# Fitting a Nanobody to Ferrous Iron Transport Protein A

A glutamine sits on a strand of the target, within hydrogen-bonding reach of both CDR1 and CDR2 of a nanobody. The target is ferrous iron transport protein A from Eubacteriales. What does the surface around that glutamine ask of a binder?

Target sequence: MQSLWEMKVGESGTVKWMMGNSVVMEFLRRHEIKEGNLIRVFQKGKSGVIAGIGNRRFAIAGEVAERIKI

Starting nanobody: QVQLVESGGALVQPGGSLRLSCAASGFTLSDSIERWYRQAPGKEREWVAAIGSDGGDTTYEDSVKGRFTISRDDARNTVYLQMNSLKPEDTAVYYCAAIRFPNPYVIPEGDLKTHWGQGTQVTVSS

Structure prediction before any mutation:
């Protein structure tokens, strides 16, 4: 099973499910980072990724990205 | 104190090559995302290239693809920009930027704090 954290830069994947802190998950869903939506990784750091949906990009901490399954 | 210092800017003829350096102090580059930007006279600062923590995740603005190469040397805490086949349109002040992940677990990219260097001038004379 792959998570957003394990995706390569330039790859896209459909979010299959997410889990974690409810406030963080609600923020993600409000911004269309949710089950069924296509997400792409643009850049990776040691502790997080830059990823996005459509024209919107977000910095997502690694521990959150691990909980977003592709 | 966190500091980024660019160097290597010079006057170069069209078709020439130049290598820029960005040395970091006060923090470890491996803890951040590194990018190069440039600003031509009278224009807004624009993104040029980005590199991930392992050096294999490089991306480029379309006009520099195939000509510019971003790289990193974690032992020297330094990021580089190799610029080949330079054109007059590449004339700009080049800035190194380091972006550290914020304490909220997720944040829109536009809200990230970016640490900037002072810039280094690259001039390509026709």
């Amino acid at each position: 099973m792959q998570s957003l954290w394990e995706m390569k830069v330039g790859e896209s994947g459909t979010v299959k499910w997410m889990m974690g802190n409810s406030v963080v998950m609600e923020f993600l869903r409000r911004h269309e980072i949710k089950e069924g939506n296509l997400i792409r990784v643009f850049q990776k750091g040691k502790s997080g990724v830059i990823a996005g949906i459509g024209n919107r990009r977000f910095a997502i901490a690694g521990e959150v990205a691990e909980r977003i399954k592709i | 104190q966190v500091q980024l210092v660019e160097s290597g800017g010079a006057l170069v003829q069209p078709g020439g090559s130049l290598r820029l350096s960005c040395a970091a102090s006060g923090f470890t580059l491996s803890d951040s995302i590194e990018r190069w930007y440039r600003q031509a006279p009278g224009k807004e600062r624009e993104w040029v290239a980005a590199i991930g923590s392992d050096g294999g995740d490089t991306t480029y603005e379309d006009s520099v693809k195939g000509r510019f190469t971003i790289s990193r040397d974690d032992a020297r805490n330094t990021v580089y920009l190799q610029m080949n086949s330079l054109k007059p349109e590449d004339t700009a002040v080049y800035y190194c930027a380091a972006i550290r992940f914020p304490n909220p677990y997720v944040i829109p990219e536009g809200d990230l704090k970016t640490h900037w260097g002072q810039g280094t001038q690259v001039t390509v004379s026709s």

Numbering is sequential along each chain, with no antibody scheme. The glutamine is target Q43, and the binder's CDR3 pairs its backbone with target R57, A59 and A61. Every structure and outcome here is computed, and nothing is measured in a lab. Each mutant is built on and compared with the template, the best design so far.

## 1. F101->L, I107->L, L112->D

What happens when CDR3 takes F101->L, I107->L and L112->D together?

Prediction: The mutant underperforms in silico. In the template, binder F101 lies against target G45, G48, V49, I50 and A59, while binder I107 and L112 also meet A59. The mutant cannot be placed reliably. Losing a ring or adding a charge could be responsible, but neither is isolated.

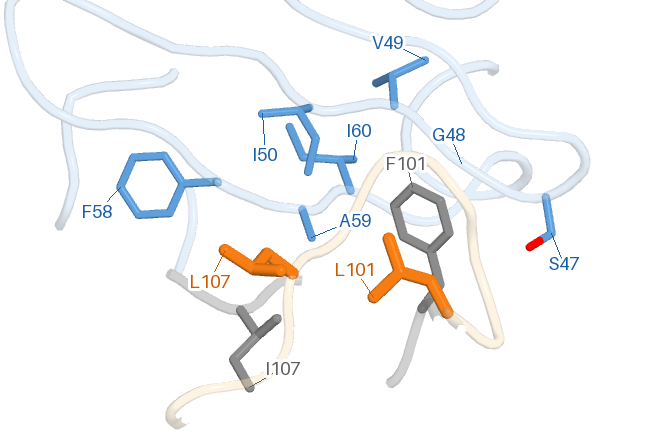
F101->L and I107->L, overlaid on the template's pose near target G48, I50 and A59, with old side chains gray, new ones orange and target residues blue. Throughout, dashed lines are the polar contacts of just the one model drawn; the text counts only contacts that most of the models share.

## 2. V106->S

How does V106->S in CDR3 fare?

Prediction: Predicted affinity decreases. Binder V106 nestles among target F27, L28, F58 and I60, and with serine the pose becomes uncertain. A small hydroxyl side chain probably suits this greasy patch poorly.

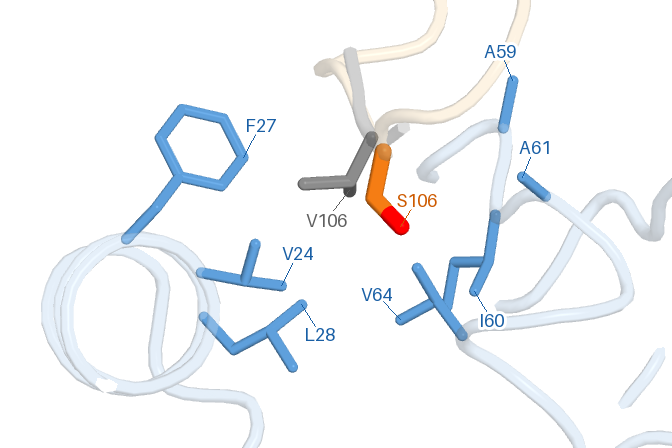
V106->S beside target F27, L28 and I60.

## 3. S30->E, I33->Y, E109->L

What of S30->E and I33->Y in CDR1, with E109->L in CDR3?

Prediction: This mutant is expected to be a weaker binder. Beforehand, binder S30 grazes target K46, binder I33 rests on target Q43 and I50, and binder E109 pairs with target R57. No dependable structure emerges afterward, and the blame cannot be divided.

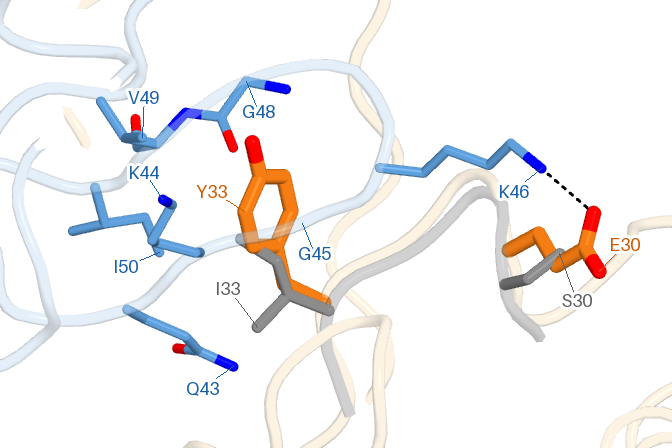
I33->Y and S30->E near target Q43, K46 and I50.

## 4. I33->F

What does I33->F do by itself in CDR1?

Prediction: Predicted affinity increases. Isoleucine reaches target Q43 and I50, whereas phenylalanine also covers K44, G45, G48 and V49. Glycines leave the backbone exposed, plausibly offering a good bed for a flat ring. Binder A50 now meets target Q43, and binder F101 gains target I60 and A61. This mutant becomes the template.

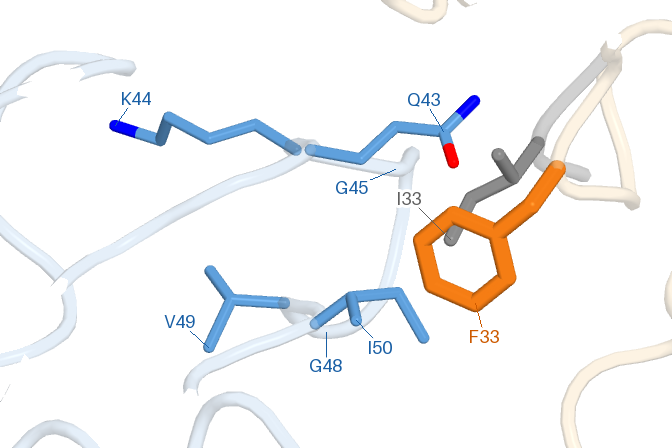
I33->F with target Q43, G45, G48 and I50.

## 5. D57->M

Does D57->M in CDR2 make a difference?

Prediction: The edit is predicted to be strongly deleterious. Binder D57 leans on target V9, so methionine might seem a natural partner, yet the complex loses any well-defined arrangement. That contact alone does not explain the drop.

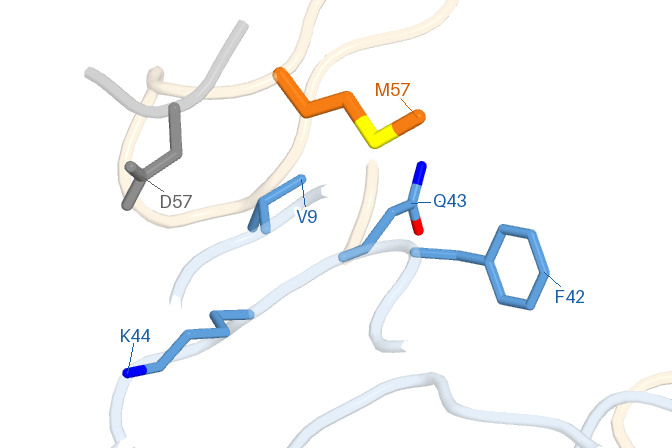
D57->M near target V9 and F42.

## 6. R35->N

What follows from R35->N in CDR1?

Prediction: Predicted affinity decreases sharply. Binder R35 hydrogen-bonds to target Q43, and the mutant has no trustworthy pose. Asparagine can donate hydrogen bonds too, but may be too short to make this one.

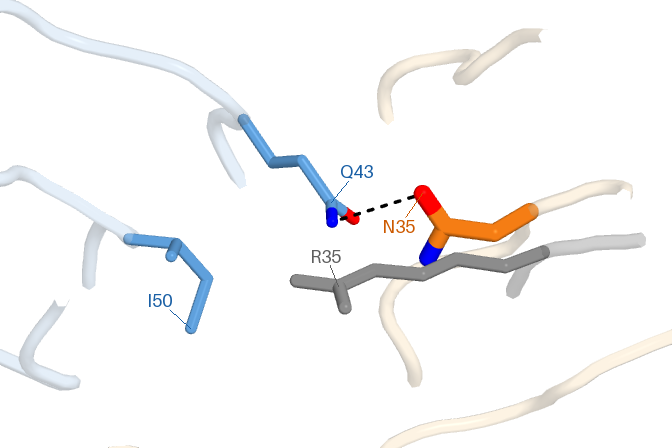
R35->N beside target Q43 and I50.

## 7. G52->Q

Suppose CDR2 gains a side chain through G52->Q?

Prediction: The mutant is expected to be a much weaker binder. Binder G52 only brushes target K44, but its neighbours I51 and S53 hydrogen-bond to target Q43 and K44. Glutamine leaves the docking unresolved, perhaps because it crowds this close approach.

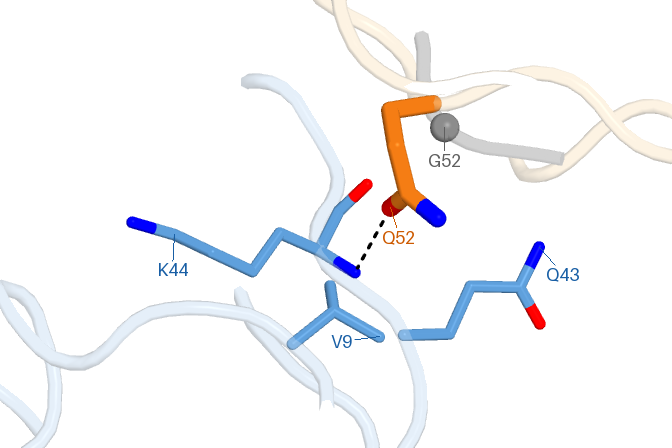
G52->Q near target Q43 and K44.

## 8. E109->Y

How does CDR3 respond to E109->Y?

Prediction: The mutant underperforms badly in silico. Binder E109 lies along target R57 and shares a backbone hydrogen bond with it. With tyrosine, no placement is convincing. A negative charge may be useful beside that arginine, although the template shows no salt bridge there.

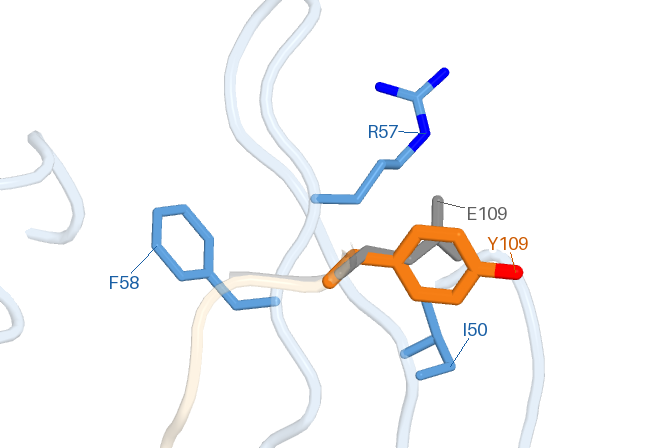
E109->Y beside target R57 and F58.

## 9. N103->F

And what about N103->F, also in CDR3?

Prediction: The edit is predicted to be beneficial. Binder N103 has no lasting contact, while phenylalanine settles onto target A59, I60 and A61. Binder F101 gives up those same residues and turns to target G45 and K46. The rings appear to share out the surface, with the newcomer covering a nonpolar stretch. The edit joins the template.

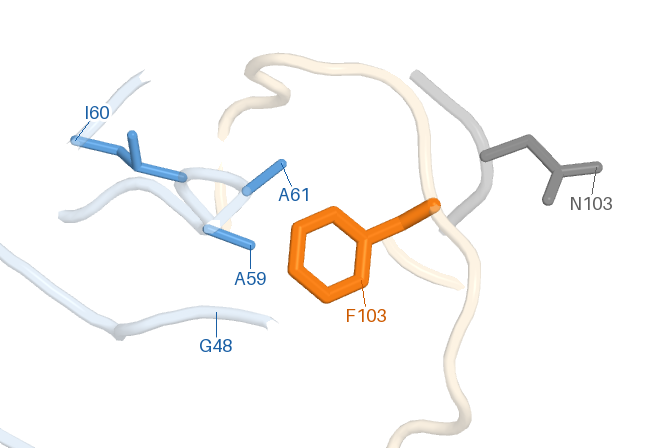
N103->F with target A59, I60 and A61.

## 10. Y105->G

What happens when Y105->G removes a CDR3 side chain?

Prediction: The edit is predicted to be neutral. Packing against target V24, E63 and V64 disappears, along with a hydrogen bond to E63. The backbone bond to target A61 survives, and binder F101 gains target G48. The backbone may matter most here. The template keeps tyrosine.

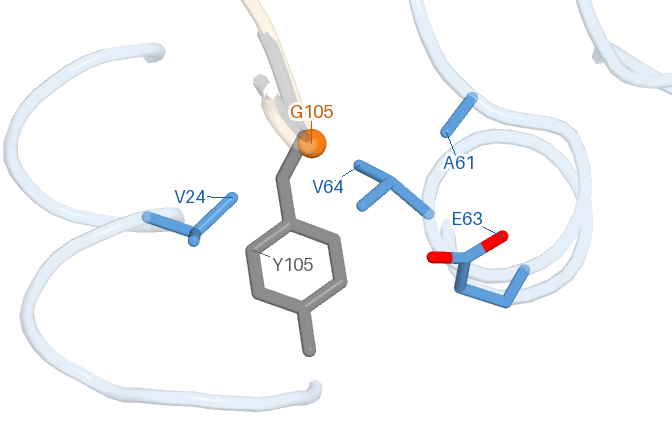
Y105->G near target V24, A61, E63 and V64.

## 11. R35->F

How does a ring fare in CDR1 with R35->F?

Prediction: The edit is predicted to be very harmful. Phenylalanine cannot supply arginine's hydrogen bond to target Q43, and the binder's position becomes unclear. Together with the asparagine result, this suggests a need for both length and polarity.

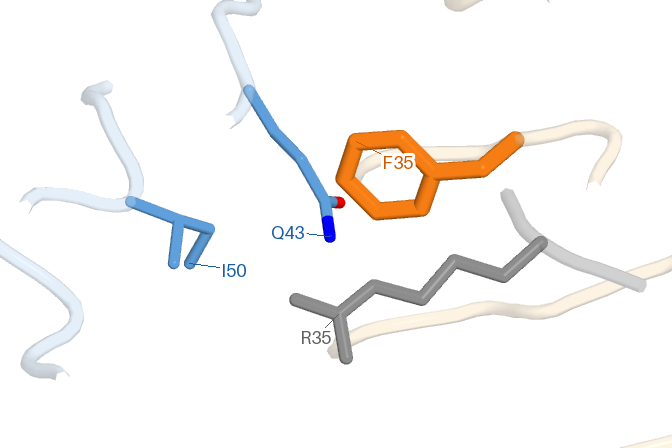
R35->F beside target Q43 and I50.

## 12. A50->T

What is the effect of A50->T in CDR2?

Prediction: Predicted affinity decreases. Threonine touches target Q43 just as alanine does, and binder F101 adds target G48. The contacts offer no clear cause, though a branched side chain may fit less comfortably beside the glutamine.

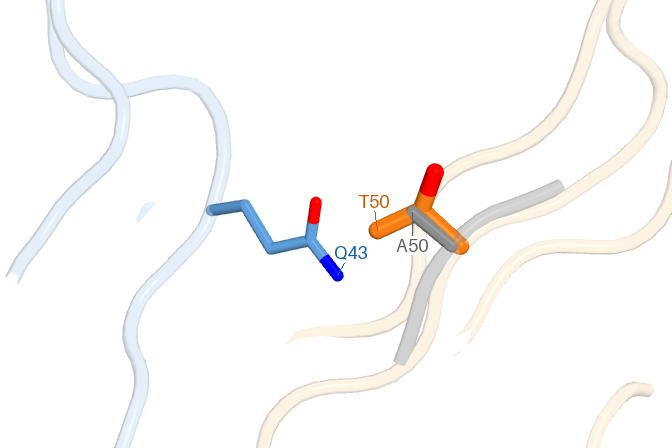
A50->T next to target Q43.

## 13. G52->A

What does a single methyl group, G52->A, do in CDR2?

Prediction: The mutant underperforms by a wide margin in silico. Alanine skims target K44 as glycine does, but binder A50 loses touch with target Q43. Since glutamine also fares badly here, the position probably needs glycine's small size or backbone freedom.

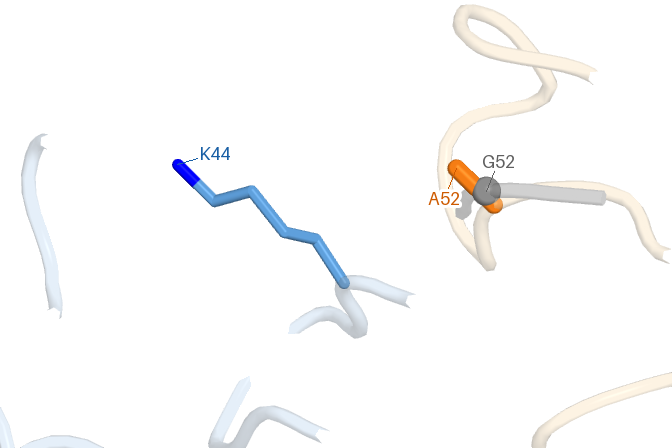
G52->A next to target K44.

## 14. R100->E

Does reversing a CDR3 charge with R100->E matter?

Prediction: The edit is predicted to be harmful. Neither side chain holds a consistent contact with the target, but neighbouring binder F101 loses target G45 and K46. The effect may be indirect, acting through the shape of the loop.

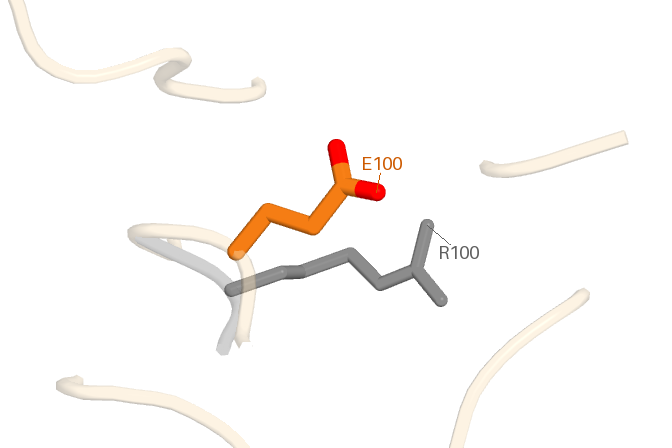
R100->E, with no target residue near enough to draw.

## 15. F101->N

What if CDR3 trades a ring for an amide, F101->N?

Prediction: A weaker binder is expected. Binder F101 covers target G45, K46 and S47, whereas asparagine finds no regular partner, and binder Y105 stops packing against target E63. A broad nonpolar face seems better suited to this target loop.

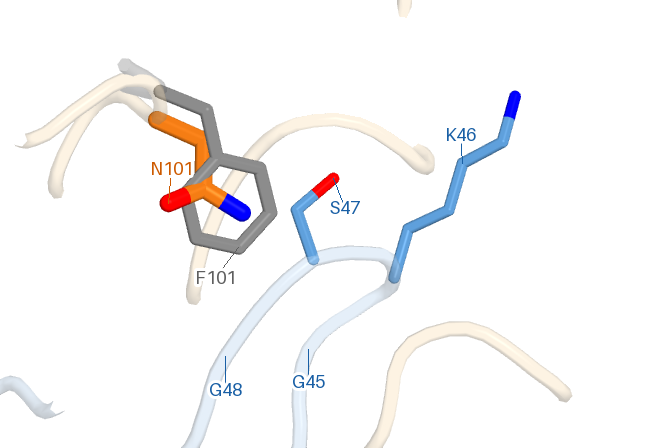
F101->N near target G45, K46 and S47.

## 16. E34->T, I107->V, G110->S

How does E34->T in CDR1 combine with I107->V and G110->S in CDR3?

Prediction: The mutant outperforms the template in silico. Binder T34 and V107 retain the backbone hydrogen bonds to target Q43 and A59, respectively, and binder S110, like the glycine before it, has no stable contact. Binder F101 picks up target G48. These small differences leave the gain largely unexplained, and no single edit can claim it. All three are carried forward.

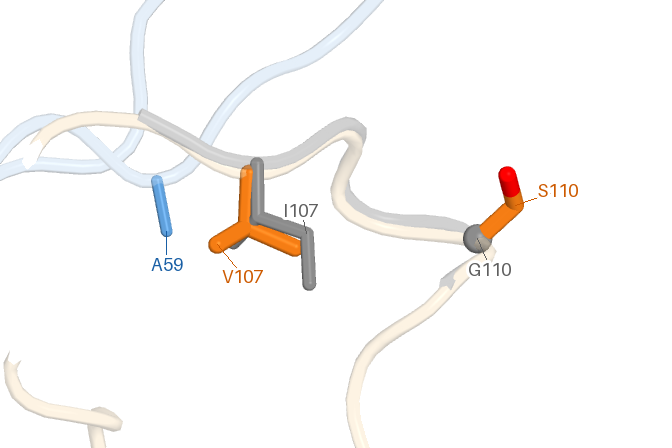
I107->V and G110->S with target A59.

## 17. Y105->A, E109->D, L112->D

Where do Y105->A, E109->D and L112->D, all in CDR3, take the design?

Prediction: Predicted affinity decreases greatly. Binder A105 keeps target V24 and the backbone bond to A61 but loses E63 and V64. Binder D109 still pairs with target R57, while binder D112 drops leucine's faint touch on target A59.

Farther away, binder R35 trades its hydrogen bond to target Q43 for simple packing, and binder S53 loses its bond to target K44 and its contact with G45. New contacts, binder T59 to target F42 and binder F103 to target S47, apparently do not compensate. The interface seems to shift, with no one edit identifiable as the cause.

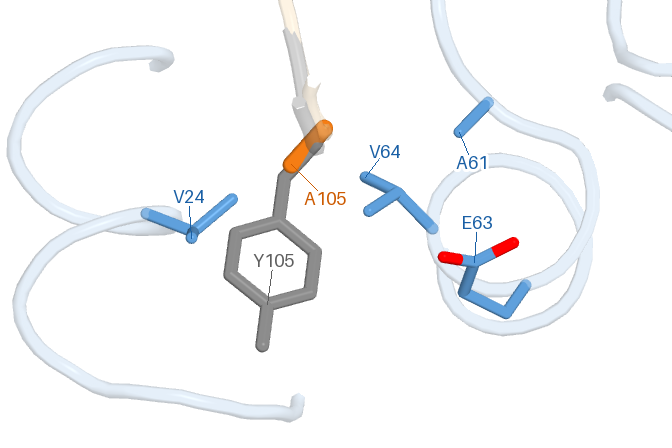
Y105->A near target V24, A61, E63 and V64.

## 18. P108->I

What comes of replacing a CDR3 proline, P108->I?

Prediction: The edit is predicted to be harmless, with no clear gain. Proline contacts target F27 and F58, and isoleucine contacts H31 and F58, apparently an even exchange of packing. The template retains proline.

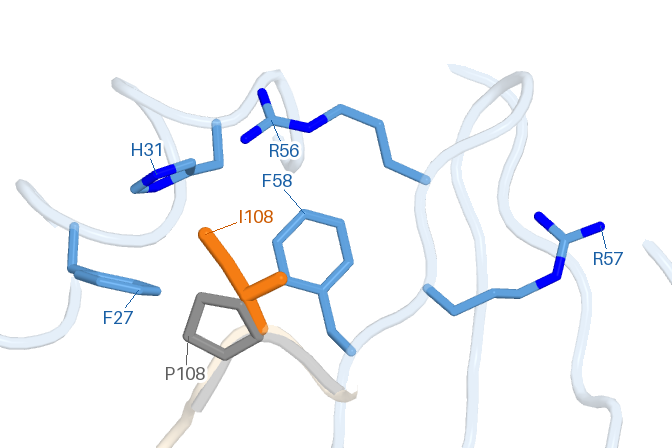
P108->I with target F27, H31 and F58.

## 19. V106->L, V107->I, P108->Y

What happens when V106->L, V107->I and P108->Y enlarge adjacent CDR3 residues?

Prediction: The combination is predicted to be highly deleterious. Binder L106 loses target L28 but adds the target's H31, I33 and I60. Binder I107 keeps the backbone bond to target A59, and binder Y108 exchanges target F27 for H31 and R56. Contact is broader, but the combined bulk may fit poorly. The edits cannot be judged separately.

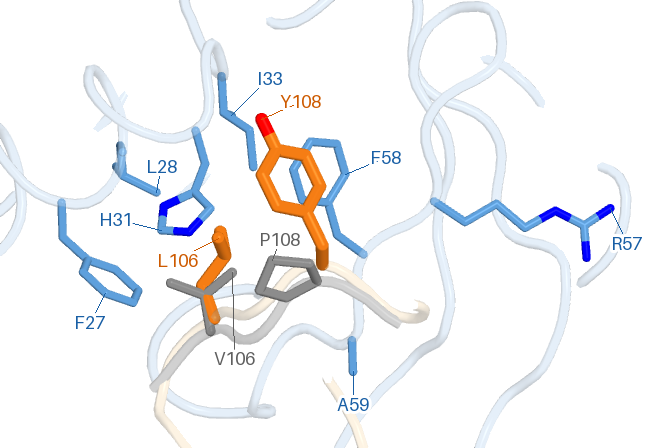
V106->L and P108->Y near target F27, L28, H31 and F58.

## What does this target want from a binder?

The best design is mutant 16, which carries I33->F, E34->T, N103->F, I107->V and G110->S. It is expected to be a much stronger binder than the starting nanobody, although its modelled interface is only moderately confident.

Final sequence: QVQLVESGGALVQPGGSLRLSCAASGFTLSDSFTRWYRQAPGKEREWVAAIGSDGGDTTYEDSVKGRFTISRDDARNTVYLQMNSLKPEDTAVYYCAAIRFPFPYVVPESDLKTHWGQGTQVTVSS

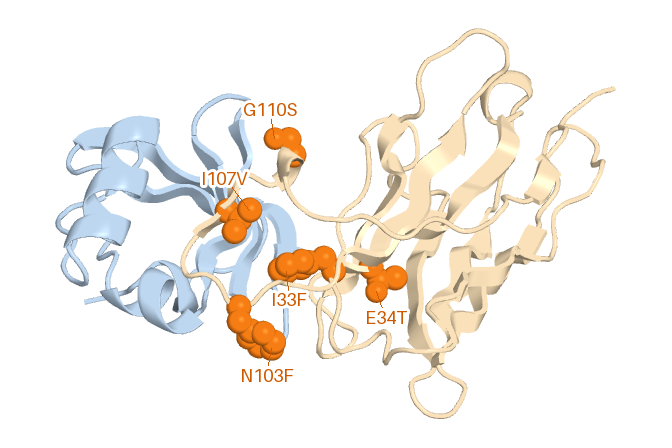
The whole final complex, with the target pale blue, the binder pale orange and side chains that differ from the start as orange spheres.

Around target Q43 and K44, the predictions favor a close, polar fit: a long hydrogen-bond donor at binder R35, a small A50 and glycine at 52. They also favor keeping binder D57 near target V9.

Over the target's glycine-rich turn and neighbouring strands, they favor phenylalanine at binder positions 33, 101 and 103. The gains at 33 and 103 each come from a single edit, though the packing of F103 is not a steady feature of the final model.

Along target R57 to A61, they favor backbone pairing through binder 105, 107 and 109, with a compact hydrophobic V106 facing target F27, L28 and F58, and glutamate at binder 109. Binder positions 105 and 108 appear more forgiving, tolerating glycine and isoleucine respectively.

The predictions argue against enlarging binder 50 or 52, putting small polar residues at 101 or 106, reversing the charge at 100, replacing the charged residues at 35, 57 or 109 with hydrophobic ones, and adding bulk across 106 to 108 all at once.